# Substitutions in a minibinder against an AraC effector-binding domain

The surface this binder covers is built from helices, strands and loops, with aromatic rings and methionines lying among polar side chains. It belongs to an AraC effector-binding domain-containing protein from Desulfovibrio. The 64-residue minibinder meets it mainly with the second of its two helices, which is followed by a looped tail.

Target sequence: MSEFNVTIVEYPAKRLTGIKARSNMAKAQEDCPALWQRFYPNYEKVMPTAAYGVTVMINAEDFDYWAAVEDKDGRLPADLEHVDIPAGKYAVCNVPSLAKIGEAYMFVFQNWLASQQAYAYNEQSPCFELYPPHWSPEKPFEIYVAIKG

Starting binder: MTRREAKRLIEEIERDAEEPARRIRESGNPSPELRALRRNFYIHVGLFKSYYRGEIPEFPLKED

Folding the sequences together gives this model.
């Protein structure tokens, strides 16, 4: 019995406000944490709110990683950047805690996608993590993997 | 969680990432799925290490 559950959702188009780091697999372990440290002063202005970690591919090796929020009330500085999550279908996997994130990604990419034929991974759209308000590493969150079919 | 426990979890995540990395090395043309899986491990290994070493104290990856 799997501890992970995947649901398919039709996610609406969403514009997020934040900052990005251009990175690759060799640099991600430094770039991505540093990005969240740089974003924290802005996140503080809108807390508590959900936070998003968004991965946007540039090419086979390079990507932009974003730390961002939905700034519905326009409370963040106007000169911050924006990233769009396209409307579309996503496989959503609940992750019980940060310690389980690797197992969750393995479940989605190796088990769930292989176990059905209706949907395929959509590499043209971003993947993202959604951290709910008041989140901490021992609490649940979600990963969203873009799918097509 | 103790620092020792956090170190053990980091090592487990790094070990889990070895299989996708091995599959990429053995494949002449790794699938987009396998590339995405490996990339996500590296992003989150870095975030996890920084959180449990106290380098990102109050971001959404950490409470209080």
């Amino acid at each position: 019995m799997s501890e992970f559950n995947v649901t398919i959702v039709e996610y609406p188009a969403k514009r997020l406000t934040g900052i990005k780091a251009r990175s690759n697999m060799a640099k991600a372990q430094e770039d991505c944490p540093a990005l969240w440290q740089r974003f924290y002063p802005n996140y503080e202005k809108v807390m508590p709110t959900a936070a998003y970690g968004v991965t946007v591919m540039i090419n086979a090796e390079d990507f932009d990683y974003w730390a961002a929020v939905e700034d519905k009330d326009g409370r963040l500085p106007a000169d911050l950047e924006h990233v769009d999550i396209p409307a579309g279908k996503y496989a959503v996997c609940n992750v019980p805690s940060l310690a389980k994130i690797g197992e969750a990604y393995m479940f989605v990419f190796q088990n769930w996608l292989a176990s059905q034929q209706a949907y395929a991974y959509n590499e043209q759209s971003p993947c993202f993590e959604l951290y709910p308000p008041h989140w901490s590493p021992e609490k649940p969150f979600e990963i969203y993997v873009a799918i097509k079919g | 969680m103790t620092r020792r426990e956090a170190k053990r979890l980091i090592e487990e995540i790094e070990r889990d990432a070895e299989e996708p990395a091995r599959r990429i090395r053995e494949s002449g043309n790794p699938s987009p799925e396998l590339r995405a899986l490996r990339r996500n491990f590296y992003i989150h290994v870095g975030l996890f290490k920084s959180y449990y070493r106290g380098e990102i104290p109050e971001f959404p990856l950490k409470e209080d």

All structures and binding effects described here are computed, not measured. Each variant is made from and compared with the baseline, the best design so far.

## I56->G

I56->G leaves predicted affinity about as is. The binder's I56, in the tail, only grazes target Q37, and glycine makes no lasting contact. Hydrogen bonds from other binder residues to target Y105 and Q37 also disappear, at little apparent cost. The starting design remains the baseline.

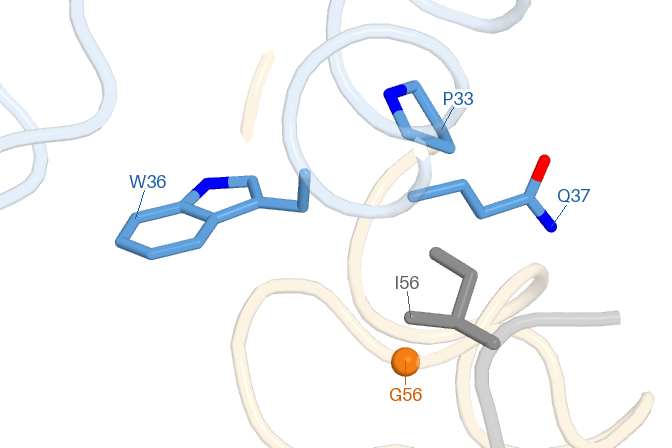
I56->G near target P33, W36 and Q37, with the old side chain in gray, the new residue in orange and the target's residues in blue. Each close-up shows one of several predicted models, with close polar atoms joined by dashes; only those that persist from model to model count as bonds in the text.

## L37->H + P60->V

Predicted affinity after L37->H + P60->V stands below the baseline's. On the binder's second helix, L37 nestles against target Y105, M106, F109 and Q110, while tail residue P60 has no stable partner. The variant cannot be placed reliably on the target and is dropped. Polar histidine may suit that largely greasy patch poorly, though this pair cannot separate the two effects.

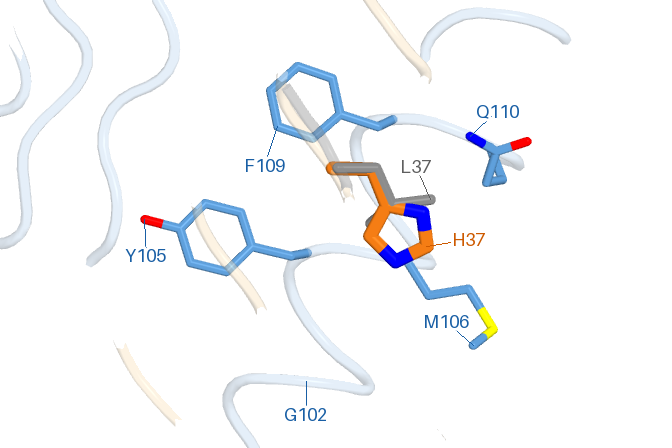
L37->H beside target Y105, M106, F109 and Q110.

## E19->R + R38->L

For E19->R + R38->L, computed binding is essentially unaltered. Binder position 19 stays off the target with either charge. At position 38, leucine rests on target M25 as arginine does, suggesting that this contact needs no charge. Neither substitution is kept.

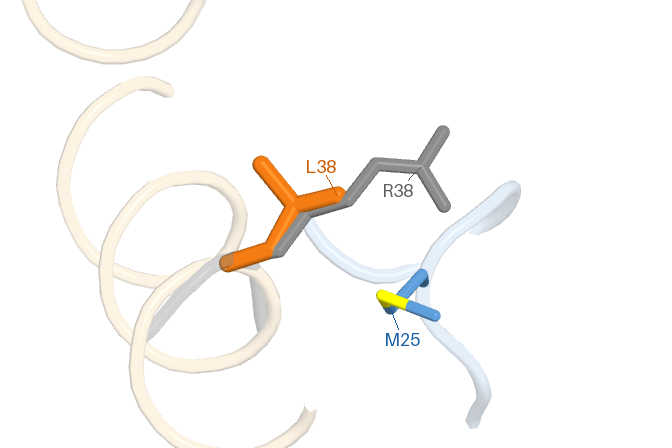
R38->L next to target M25.

## A36->L + L37->E

Introducing A36->L + L37->E lowers predicted affinity. The binder's small A36 normally sits against target F109 and Y121, next to the patch that binder L37 covers. No dependable complex emerges, so crowding from leucine and burial of glutamate's charge are both only possible causes. The baseline stands.

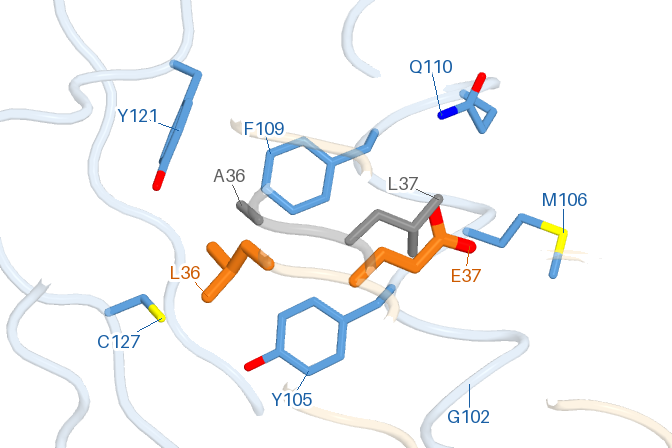
A36->L + L37->E among target Y105, M106, F109 and Y121.

## A36->I

Predicted affinity for the A36->I variant goes down. The binding mode again becomes uncertain, this time from a single substitution. The space beside target F109 and Y121 probably fits alanine's methyl group but not a larger branched side chain, which would also be consistent with the leucine variant. Alanine stays.

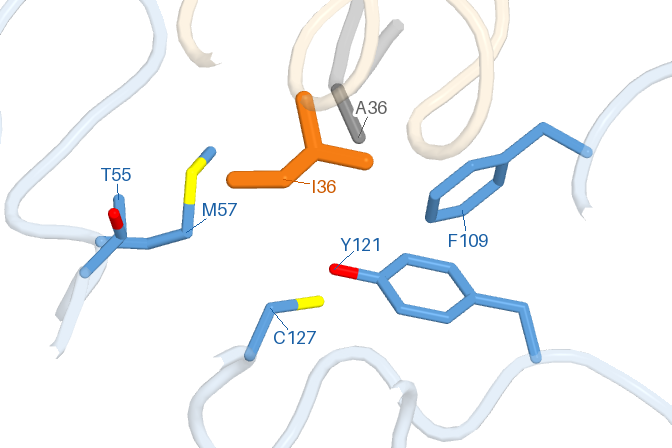
A36->I with target F109, Y121 and C127 nearby.

## F41->L

When introduced into this binder, F41->L greatly improves predicted binding. In the middle of the second helix, leucine touches the same target residues as phenylalanine, G102 and M106. The gains appear elsewhere: binder R23 hydrogen-bonds to target Q110, binder R35 forms a salt bridge with target E123, and binder Y51 reaches target L98.

Replacing a rigid ring with a smaller hydrophobic side chain may let the whole binder settle more comfortably. This variant becomes the baseline.

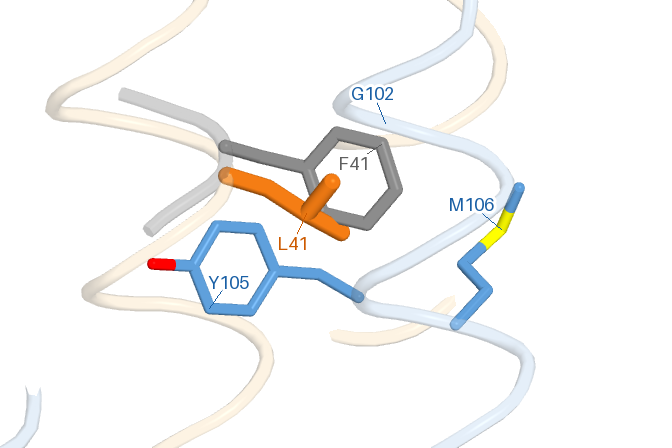
F41->L facing target G102, Y105 and M106.

## K49->A

K49->A weakens predicted affinity. The binder's K49, on the second helix, hydrogen-bonds to target Q29, which alanine's side chain cannot do. Binder Y51 also leaves target L98, and binder E12 approaches the like-charged target E103. New contacts with target E138 and I101 apparently fail to compensate, so lysine stays.

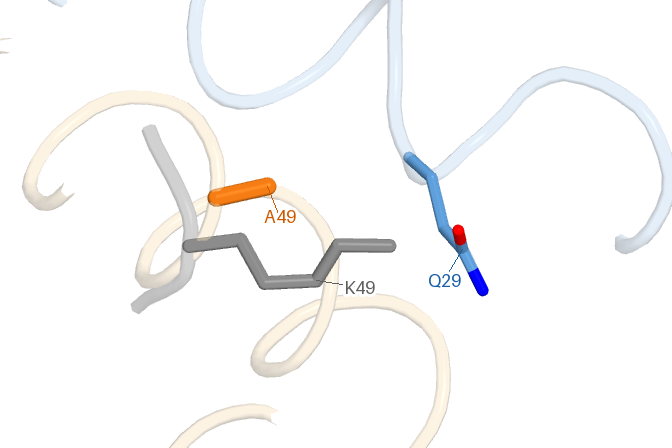
K49->A opposite target Q29.

## E63->D

Modelled affinity after E63->D is roughly level with the baseline's. Near the binder's tail end, E63 touches target H134 and forms a salt bridge with target K139. The shorter aspartate loses both, suggesting that these peripheral contacts contribute little. It is not carried forward.

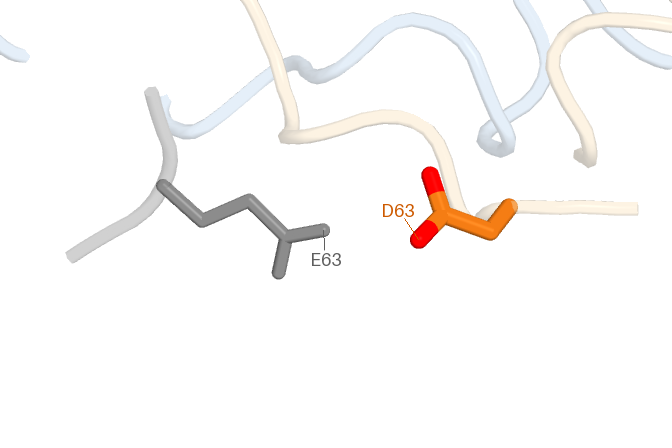
E63->D, with the old binder laid onto the new pose and no target residue close enough to draw.

## V45->H

For V45->H, computed binding is far weaker. Valine on the second helix leans against target Q29, and histidine keeps that contact while adding a hydrogen bond. However, the salt bridge to target E123 and binder Y51's contact with target L98 vanish, even as contacts with target E138 and S136 appear. The larger ring may shift the binder at a cost that a hydrogen bond cannot repay. Valine stays.

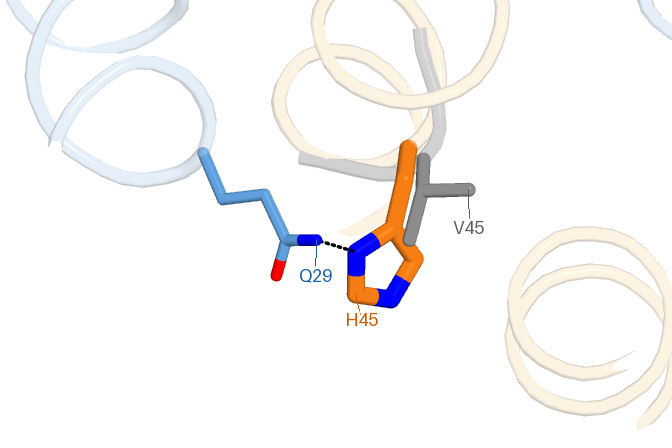
V45->H alongside target Q29.

## R23->Y

Introducing R23->Y sharply lowers predicted affinity. Arginine reaches from the binder's first helix to hydrogen-bond with target Q110, whereas tyrosine finds no steady partner. With no other contacts changing, the loss of that long, flexible donor is the likely cause. The baseline keeps arginine.

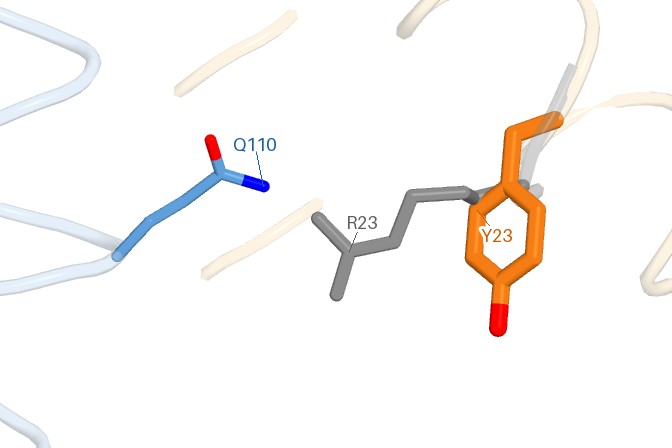
R23->Y near target Q110.

## N40->F + I56->D

Predicted affinity for the N40->F + I56->D variant stays about the same. On the second helix, binder N40 touches only target Y105, while phenylalanine also reaches target T55, F109 and C127. In the tail, aspartate gives up isoleucine's contacts, which in this baseline are target P33 and Q37. A gain and a loss may cancel, or both may be small. Neither substitution is kept.

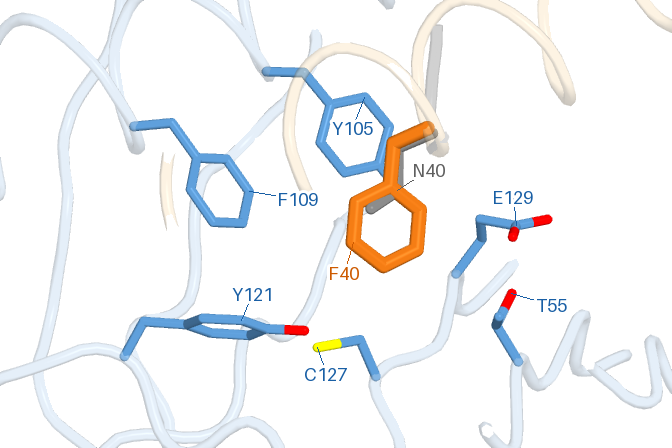
N40->F among target T55, Y105, F109 and C127.

## P60->V

On its own, P60->V has little effect on predicted binding. In this baseline, binder P60 lies against target W36, Y131 and W135. Valine keeps target W135 and trades the others for Y43, H134 and S136, so the tail seems to have alternative resting places.

The baseline is unchanged. This tolerance points to L37->H as the likelier problem in the earlier pair, although that pair had a different baseline.

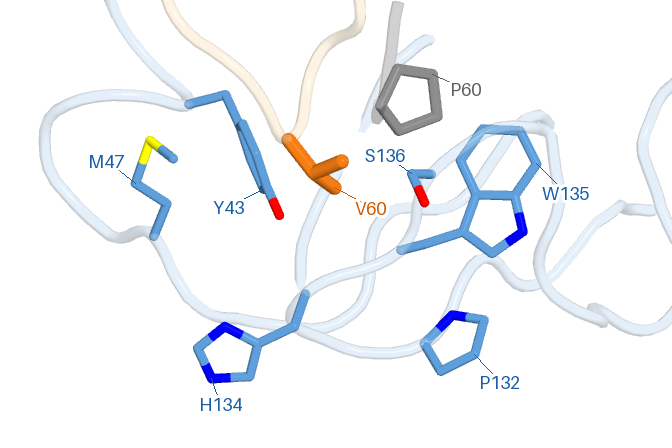
P60->V near target Y43, H134, W135 and S136, with the old binder laid onto the new pose.

## L61->I

L61->I leaves expected affinity much as it is. Both isomers rest on target W135, so this tail contact seems indifferent to where the side chain branches. Leucine remains.

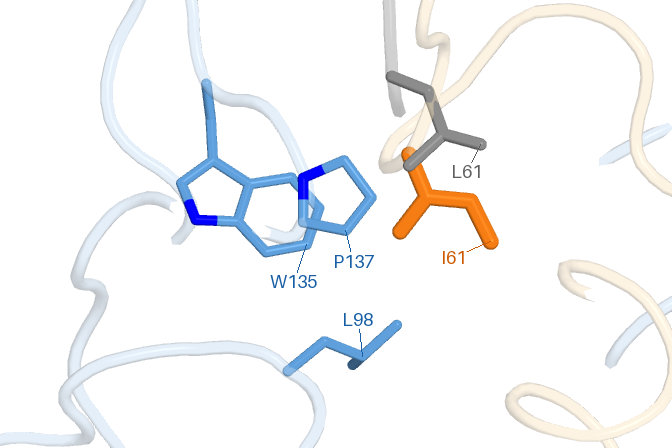
L61->I beside target L98, W135 and P137.

## L9->V + P20->V

Predicted affinity after L9->V + P20->V stands far above the baseline's. Both positions lie in the binder's first helix. V9 keeps leucine's contact with target A99, and V20 just brushes target M106, where proline has no steady contact.

These small changes do not explain so large a gain. Proline lacks the backbone hydrogen that helical bonding needs, so replacing it may steady the helix, but neither substitution is tested alone. Both enter the new baseline.

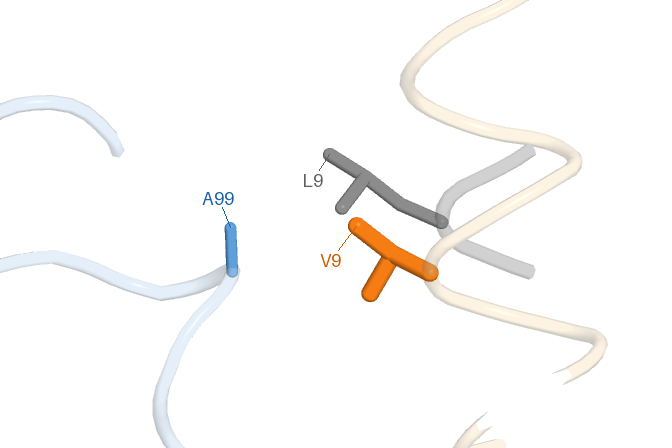
L9->V next to target A99.

## H44->M

For H44->M, computed binding is about unaltered. The binder's H44, on the second helix, sits against target I101, Y105 and E129 and hydrogen-bonds to the last two. Methionine touches the same residues without those bonds, suggesting that filling the space may be enough. Small contact gains and losses elsewhere blur the comparison. Histidine is retained.

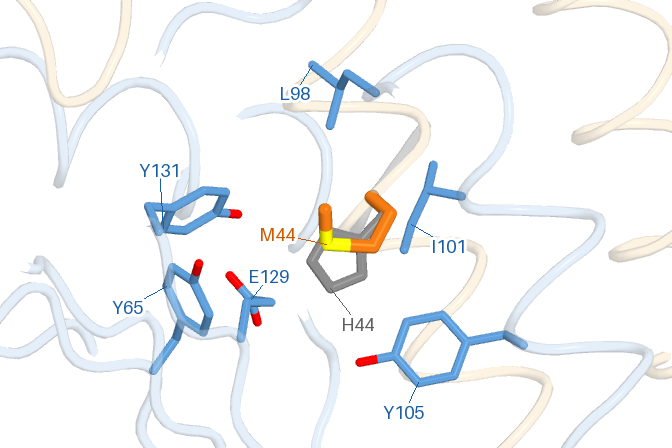
H44->M surrounded by target I101, Y105 and E129.

## F59->Y

Introducing F59->Y keeps predicted affinity roughly where it is. Phenylalanine in the binder's tail only skims target P137, and tyrosine makes fuller contact with it. That extra packing brings no clear benefit, and the baseline holds.

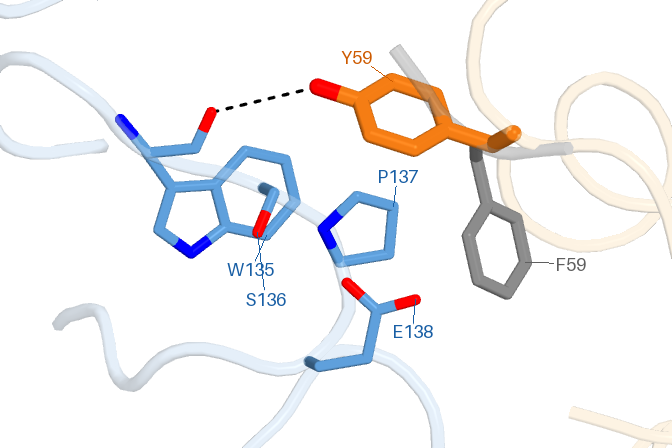
F59->Y by target W135, S136, P137 and E138.

## L47->I

Predicted affinity for the L47->I variant goes up. Leucine on the second helix contacts target C32, P33 and W36, and isoleucine keeps these while adding target Y65. Elsewhere, binder V20 settles onto target M106, and binder M1 meets target A99 and E138. Since the two isomers have much the same volume, a better match of shape is the plausible explanation. The substitution is kept.

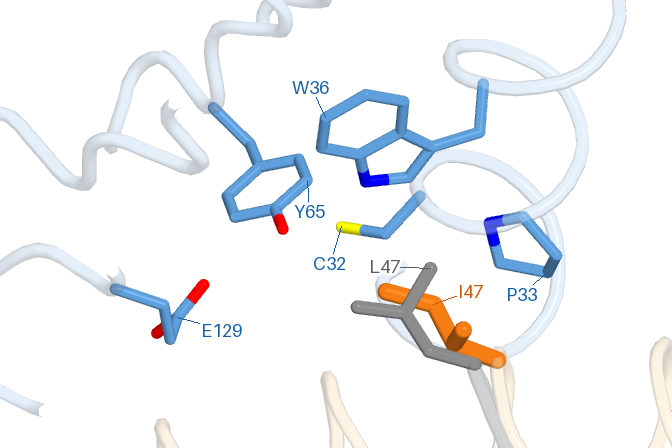
L47->I among target C32, P33, W36 and Y65.

## L9->V + P20->V + F41->L + L47->I

The best design in the series carries L9->V + P20->V + F41->L + L47->I. It is predicted to bind far better than the start, with a confidently modelled interface.

Final binder: MTRREAKRVIEEIERDAEEVARRIRESGNPSPELRALRRNLYIHVGIFKSYYRGEIPEFPLKED

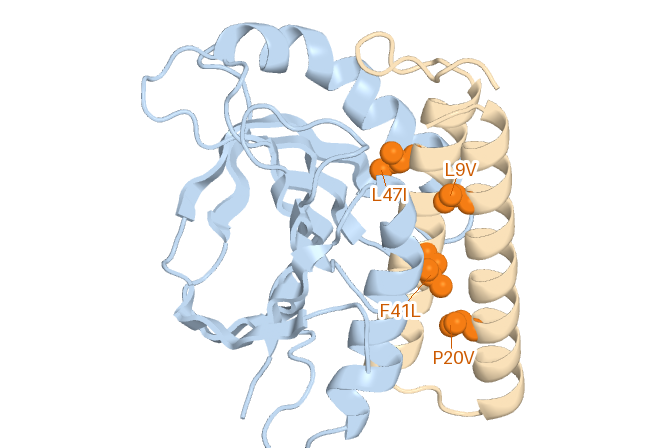
The whole final complex, with the target in pale blue, the binder in pale orange and the side chains that differ from the start as orange spheres.

## What this target wants from a binder

The predictions favor a second helix with closely fitted hydrophobic side chains. That means a small alanine at binder position 36 against target F109 and Y121, leucines at binder positions 37 and 41 around target M106, and isoleucine at binder position 47 against target W36 and Y65. A compact valine suits binder position 45.

Around this core, they favor long hydrogen-bond donors: binder R23 for target Q110 and binder K49 for target Q29. In the first helix, valines at positions 9 and 20 are favored as a pair. Binder positions 38 and 44 accept the hydrophobic replacements tried, and the tail tolerates several changes without clear gain.

The predictions argue against extra bulk at binder position 36, histidine at 45, removing the donors at 23 and 49 and, less certainly, polar or charged residues at 37. An added contact does not by itself mean tighter predicted binding, since it can come at the expense of the fit elsewhere.